# A minibinder for a plant O-methyltransferase dimerisation domain-containing protein

The target was a plant O-methyltransferase dimerisation domain-containing protein from Actinomycetes, possibly a single domain of it.

Target sequence: MSTATQTMEQHEIIWTLTNHVVVSRSVHVVAEFGVADHIDDEVVSVKQLASACAANPDALDRVLHLLAAHGIFERHADGYRHTEASRLLCTEHPRSMVPSPA

The binder was a helical miniprotein of 94 residues.

Starting sequence: PFPLRGNSEDDIAFLFLTDLASANNPEEKRKVIKEFLKKYEDPEETLPKVLKVLFDLVDEFTEGMSEEEKKEFRLNALIVAEPIYYFFEEIMEN

Modelled complex:
């Protein structure tokens, strides 16, 4: 294992730490737009989710793509479906992280 | 910031940062920057806006932390900003 390889790994560690800042905001954005509530037990298209949430479909897809890489939603060719983690973002989930309407 | 609308300068910068965060290696990151520069021709104008959003996200993420912890995260973000600038320059050469 070369020193150059170890140096690249250390650089990736800093990238990973910085990426968590972006992932954290992405979770908040998805929660605010209520995206998780529009996904049932099947794959739902980005176009349908974007329409339901009044979101730009390209923007939504890019955010969901990042979250799926972290196990928050599961990405498919035709859309997204829930993982156990993304179900926590539903307002009806028993341990939901999203505030319920009054 | 409202990234899911996608049209403000802050939204554009945040979405660029999400694409970079999704990239798994330096070559994918280079591709993300190349596509971004196709949309935005002046890196001297666009890079400061990207960095502003990055530091805004750091401030949000570190809310409630000690000043020493906040400084550490800001330093990490600054360290990451250098390779972003390097990739911008590399793509502009081509």
């Amino acid at each position: 294992m070369s020193t150059a390889t170890q140096t690249m790994e250390q650089h990736e560690i800093i990238w990973t730490l910085t990426n968590h800042v972006v992932v954290s905001r992405s979770v908040h954005v998805v929660a605010e737009f209520g995206v998780a509530d529009h996904i049932d037990d099947e794959v739902v298209s980005v176009k349908q989710l974007a329409s339901a949430c009044a979101a730009n479909p390209d923007a939504l897809d890019r955010v969901l793509h990042l979250l799926a890489a972290h196990g928050i939603f599961e990405r498919h060719a035709d859309g997204y479906r829930h993982t156990e983690a993304s179900r926590l973002l539903c307002t009806e989930h028993p341990r939901s992280m999203v505030p319920s309407p009054a | 910031p409202f990234p899911l609308r996608g049209n403000s300068e802050d939204d554009i910068a945040f979405l660029f940062l999400t694409d970079l965060a999704s990239a798994n290696n330096p070559e994918e990151k280079r591709k993300v920057i190349k596509e971004f520069l196709k949309k935005y021709e002046d890196p001297e104008e666009t890079l400061p806006k990207v960095l502003k959003v990055l530091f805004d996200l750091v401030d949000e993420f570190t809310e409630g932390m000690s000043e020493e912890e906040k400084k550490e995260f800001r330093l990490n973000a600054l360290i990451v900003a250098e390779p972003i600038y390097y990739f911008f320059e590399e793509i502009m050469e081509n």

The site was mostly helical and drew on two stretches of the target, H11 to F33 and A54 to A69. All structures and binding effects described here were computed, and none was measured experimentally. Each trial mutated the best binder so far, called the template.

## Trial 1

L4E+L15I+P26L was predicted to bind much more weakly than the starting design. Binder L4 had occupied a hydrophobic patch formed by target V29, F33, A55, A59, L60 and V63, with a backbone hydrogen bond to target N56. The charged E4 made no lasting contact. New packing, including binder I15 against target R62 and binder L26 against target M8, apparently did not compensate.

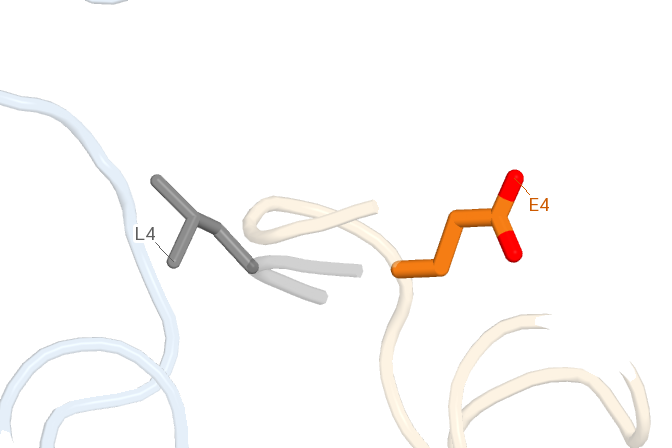
L4E, with the old binder overlaid on the new pose, the old side chain gray and the new one orange; target residues, elsewhere blue, are too distant to be drawn. Each close-up shows one of several predicted models, with close polar atoms joined by dashes; the text counts only contacts that most of the models share.

## Trial 2

L4F+D19S+F61M was expected to reduce affinity sharply. The variant could not be placed reliably on the target. Serine lacked the charge behind binder D19's salt bridge to target R62, and the other mutations reshaped hydrophobic contacts, so any of them could have contributed.

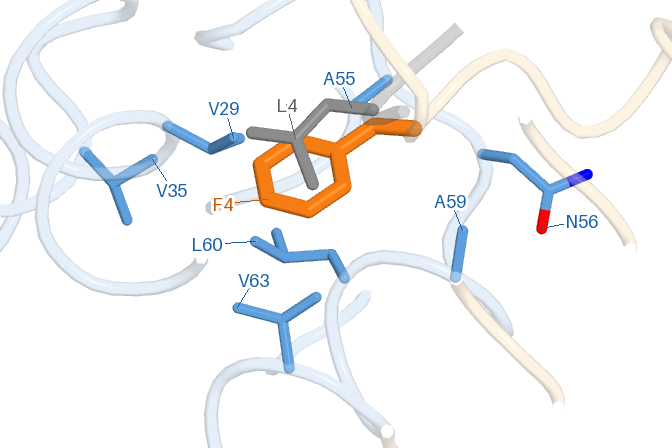
L4F, shown with target residues including V29, A55, L60 and V63.

## Trial 3

With L15Y+K29L+I79M, the design was predicted to bind far more weakly. Binder K29 had paired with target E12 and rested against target W15, whereas the uncharged L29 met target H11 and I14 in a shifted pose. Binder position 79 moved from target I14 to I13, and binder Y15 added target R62. The new arrangement seemed a poorer fit.

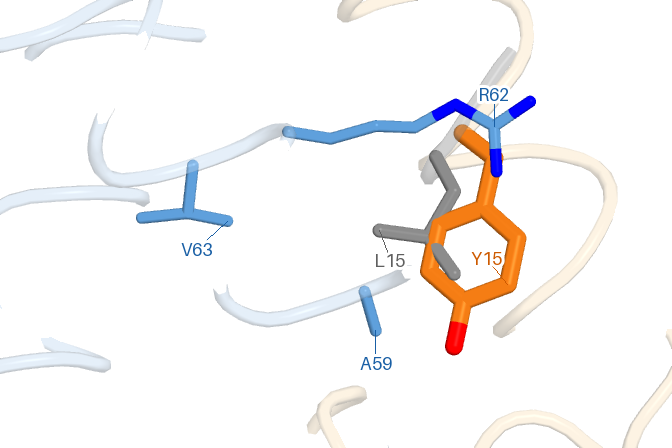
L15Y beside target A59, R62 and V63.

## Trial 4

A large reduction in affinity was expected for L17E+L57F+N76A. No dependable pose emerged. Binder L17 and L57 had both covered target V22, so a charge and a bulky ring beside that nonpolar residue were plausible liabilities.

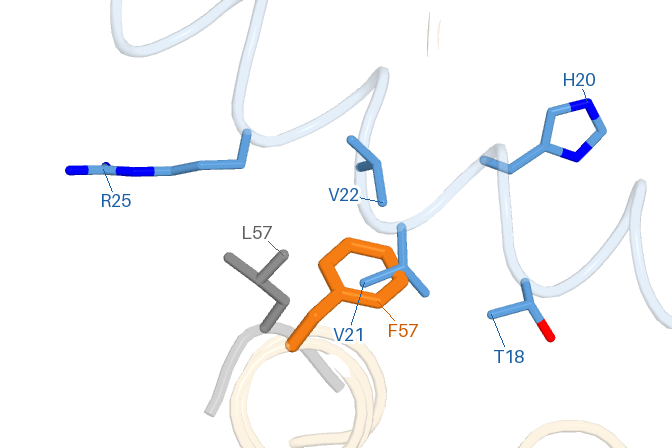
L57F, with the variant laid onto the earlier pose, near target T18, H20, V21, V22 and R25.

## Trial 5

F16L+K29E+V58I was predicted to bind much more weakly. Binder E29 still lay against target W15, but the charge reversal removed the salt bridge to target E12 and may have introduced repulsion. Binder I58 only grazed target V21, and binder position 16 stayed peripheral. Elsewhere, binder E60 lost its salt bridge to target R25.

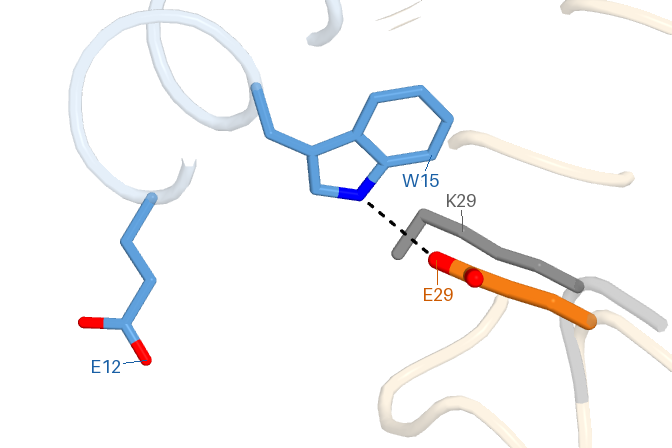
K29E with target E12 and W15.

## Trial 6

The mutations L54I+L57V+P83L were expected to reduce affinity greatly. Binder L57 had reached target V21, V22 and R25, while the shorter valine only brushed the arginine, and binder I54 held no stable contact. Binder L83 gained target W15, but thinner packing along binder helix 4 probably outweighed it.

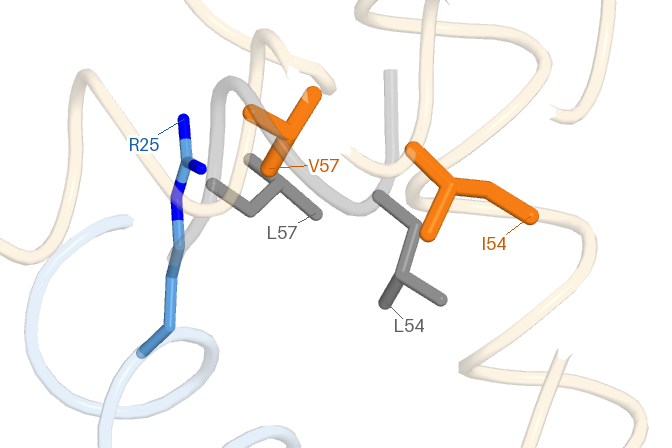
L57V and L54I near target R25, with the old binder laid onto the new pose.

## Trial 7

L57A+E60D+F61Q was predicted to bind far more weakly. Binder A57 no longer reached the target, binder D60 lost the salt bridge to target R25, and binder Q61 gave up the phenylalanine's packing against target V21 and S24. Aspartate kept glutamate's charge but was one carbon shorter, suggesting that reach mattered too.

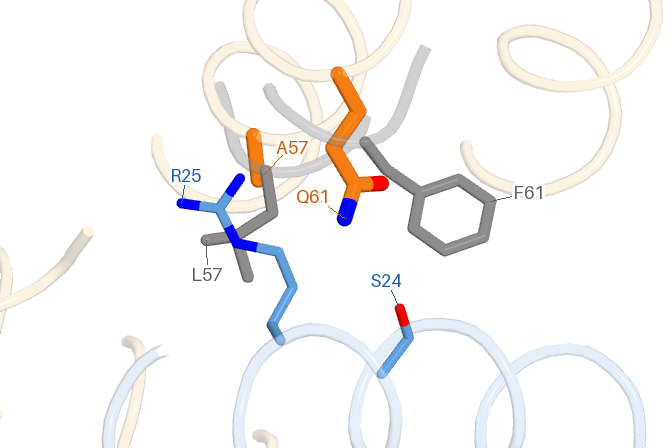
F61Q and L57A near target S24 and R25, with the old binder laid onto the new pose.

## Trial 8

For F16Y+F61Y+N76H, much weaker binding was predicted. Binder Y16 remained marginal, binder Y61 retained target V21 and S24, and binder H76 settled against target I14. Binder L57 lost target V22, but these modest changes did not explain so large an effect.

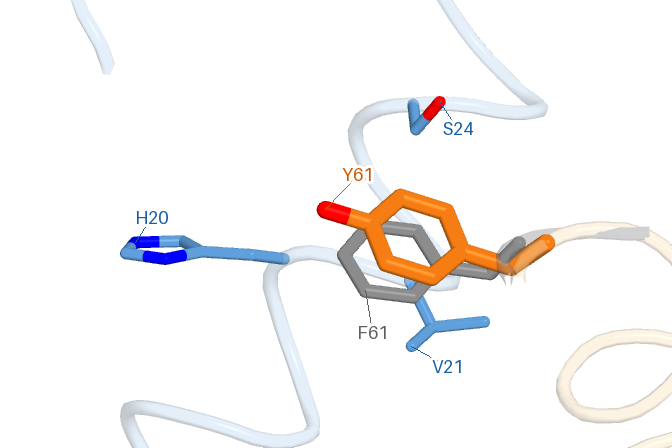
F61Y beside target H20, V21 and S24.

## Trial 9

F14N+L17I+P26A was expected to reduce affinity substantially. Binder F14 had lain across target R25 and S26, and binder L17 against target V22. None of the replacements kept a stable contact, and the pose shifted. The original hydrophobic face of binder helix 2 may have helped to seat the binder.

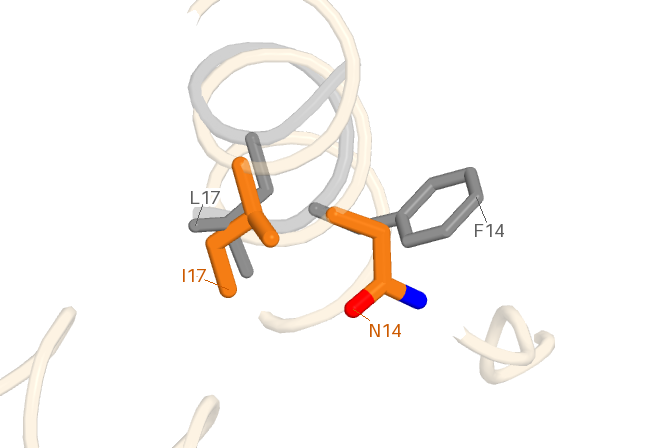
F14N and L17I, with the old binder laid onto the new pose and no target residue near enough to draw.

## Trial 10

L15Y+K39E+P83F was predicted to bind more weakly. K39E removed a positive charge near target R62, binder Y15 reached that arginine, and binder F83 added target W15. These changes looked helpful, but binder F14 lost target S26 and binder V80 lost target I14. The contacts gave no clear explanation.

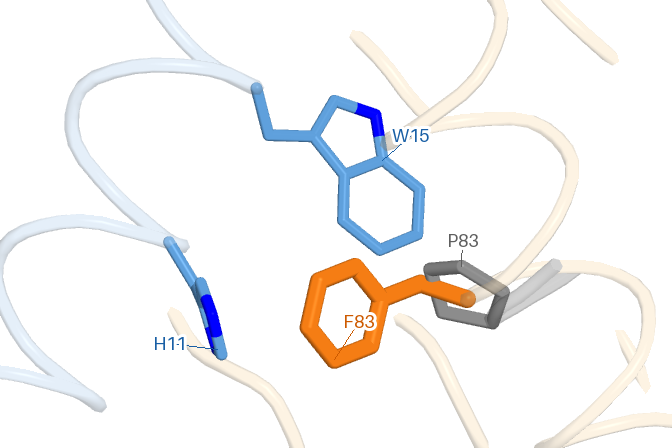
P83F with target H11 and W15.

## Trial 11

Reduced affinity was expected for R5F+L15M+V80D. Binder F5 and M15 extended the packing on the hydrophobic patch, and binder D80 formed hydrogen bonds to target T18 and the backbone of target W15. Burying a carboxylate may have cost more than those bonds returned. Binder K29 also lost its salt bridge to target E12.

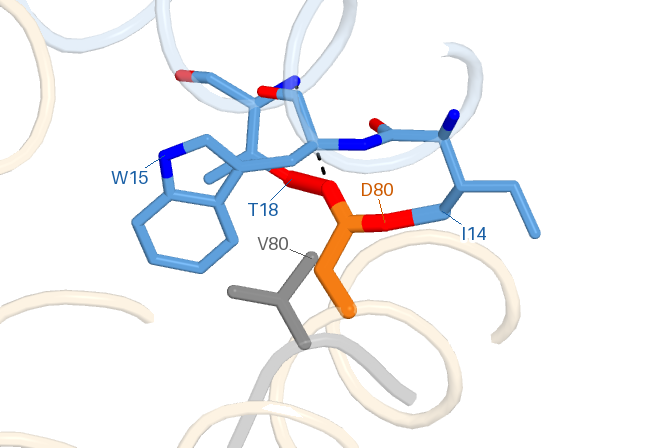
V80D among target I14, W15 and T18.

## Trial 12

A21Q+N76L+A77G was predicted to bind much more weakly. Binder Q21 added target W15 and T18, and binder L76 met target L17, while binder K29 lost target E12 and binder V58 lost target V21. Glutamine may have crowded a space suited to alanine, and glycine may have loosened binder helix 5.

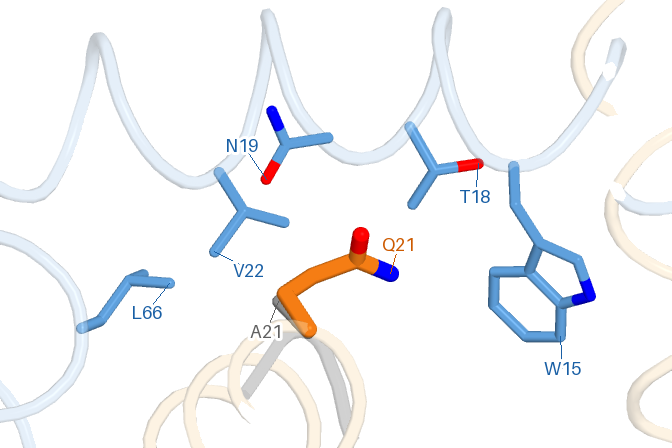
A21Q with target W15, T18, N19, V22 and L66.

## Trial 13

L54V+L57F+N76D was expected to reduce affinity severely. The binder's placement was uncertain, as in trial 4, which also included L57F. A rigid ring might have fitted poorly against target V21, V22 and R25, although both trials also altered binder N76.

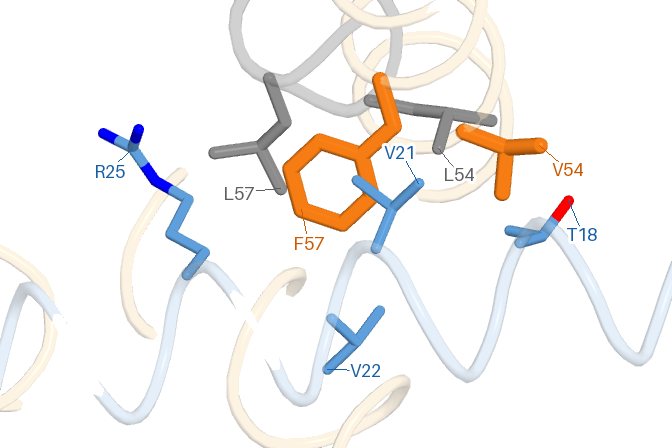
L57F and L54V near target T18, V21, V22 and R25.

## Trial 14

The P1V+L4W+L17S variant was predicted to bind far more weakly. Its pose was too uncertain to assign contacts. Tryptophan may have been too large for the patch that binder L4 had occupied, and serine offered little nonpolar surface to target V22. The starting design remained the template.

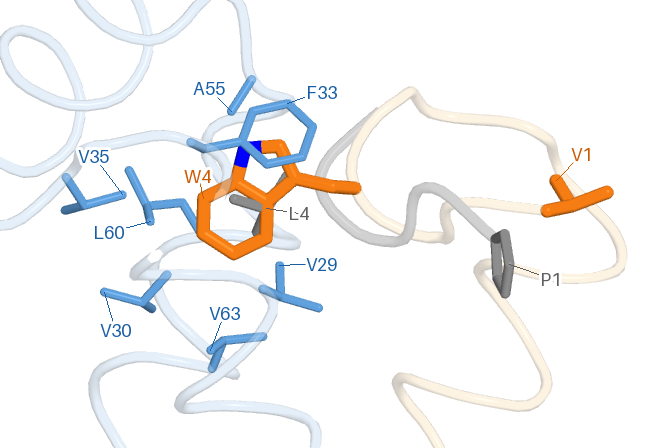
L4W and P1V, shown with target residues including V29, F33, L60 and V63.

## Trial 15

S22L+V80T+F87M was predicted to bind more tightly. Binder S22 had only skimmed target H65 and L66, whereas leucine packed against both. Binder T80 gave up target I14 but kept target W15 and T18, hydrogen-bonding to the latter. Threonine was valine-sized and, unlike the aspartate of trial 11, neutral, which probably suited this spot.

Binder M87 also reached target W15, and the backbone of binder N76 gained a hydrogen bond to target T18. No mutation could be credited alone, and all were carried into the new template.

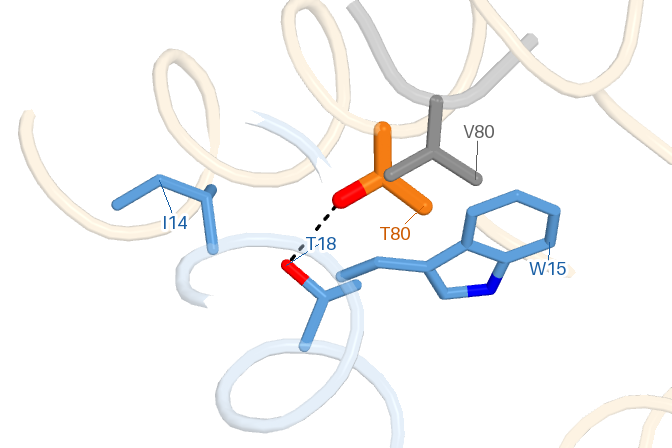
V80T among target I14, W15 and T18.

## Trial 16

L4N+P83D+I91V was expected to enhance affinity over the trial 15 template. Binder D83 lost the proline's contact with target M8 but kept target H11 and W15, and added a hydrogen bond to the histidine. Binder position 91 stayed off the interface.

Binder N4 left the hydrophobic patch, which binder F2 and P3 now covered, possibly making the leucine dispensable. Binder L15 also gained target R62. The individual effects were not separable, and all the mutations were kept.

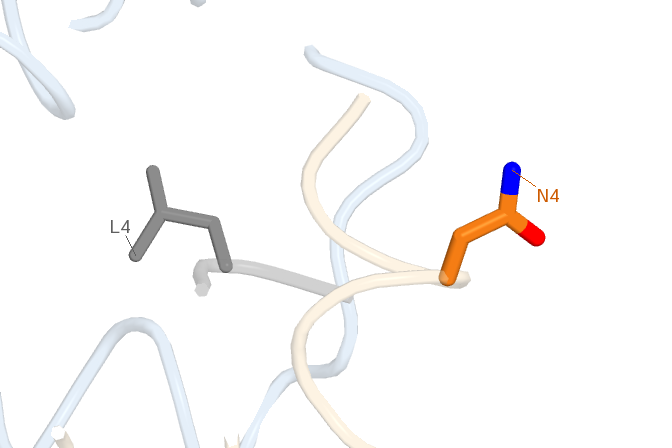
L4N, with the old binder laid onto the new pose and no target residue near enough to draw.

## The final design

The best design was the trial 16 variant, carrying L4N+S22L+V80T+P83D+F87M+I91V. It was predicted to bind much more tightly than the start, with a confidently modelled interface.

Final sequence: PFPNRGNSEDDIAFLFLTDLALANNPEEKRKVIKEFLKKYEDPEETLPKVLKVLFDLVDEFTEGMSEEEKKEFRLNALITAEDIYYMFEEVMEN

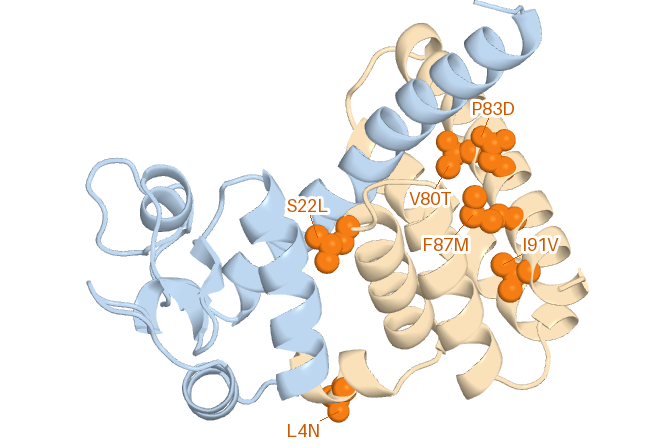
The final complex, with the target pale blue, the binder pale orange and side chains that differ from the start as orange spheres.

## What this target wants from a binder

The predictions favored a hydrophobic core from binder helices 2 and 4. Binder F14, L17, L57, V58 and F61 covered the target surface from V21 to S26, with a small residue at binder position 21 and leucine at 22 against target H65 and L66. Acidic binder D19 and E60 paired with target R62 and R25, respectively.

On binder helix 5, they favored compact hydrogen-bonding residues, neutral T80 for target T18 and D83 for target H11, with nonpolar I84 and M87 against target W15. The patch around target V29 and F33 appeared to need hydrophobic cover, which either binder L4 or F2 could supply. Binder K29 stayed against target W15, but its salt bridge was absent from the final model, so that pairing seemed optional.

Because mutations came in groups, the liabilities were inferred. The predictions argued against shrinking or enlarging binder L57, replacing binder L17 or K29, placing large rings at binder position 4, and burying a charge at binder position 80.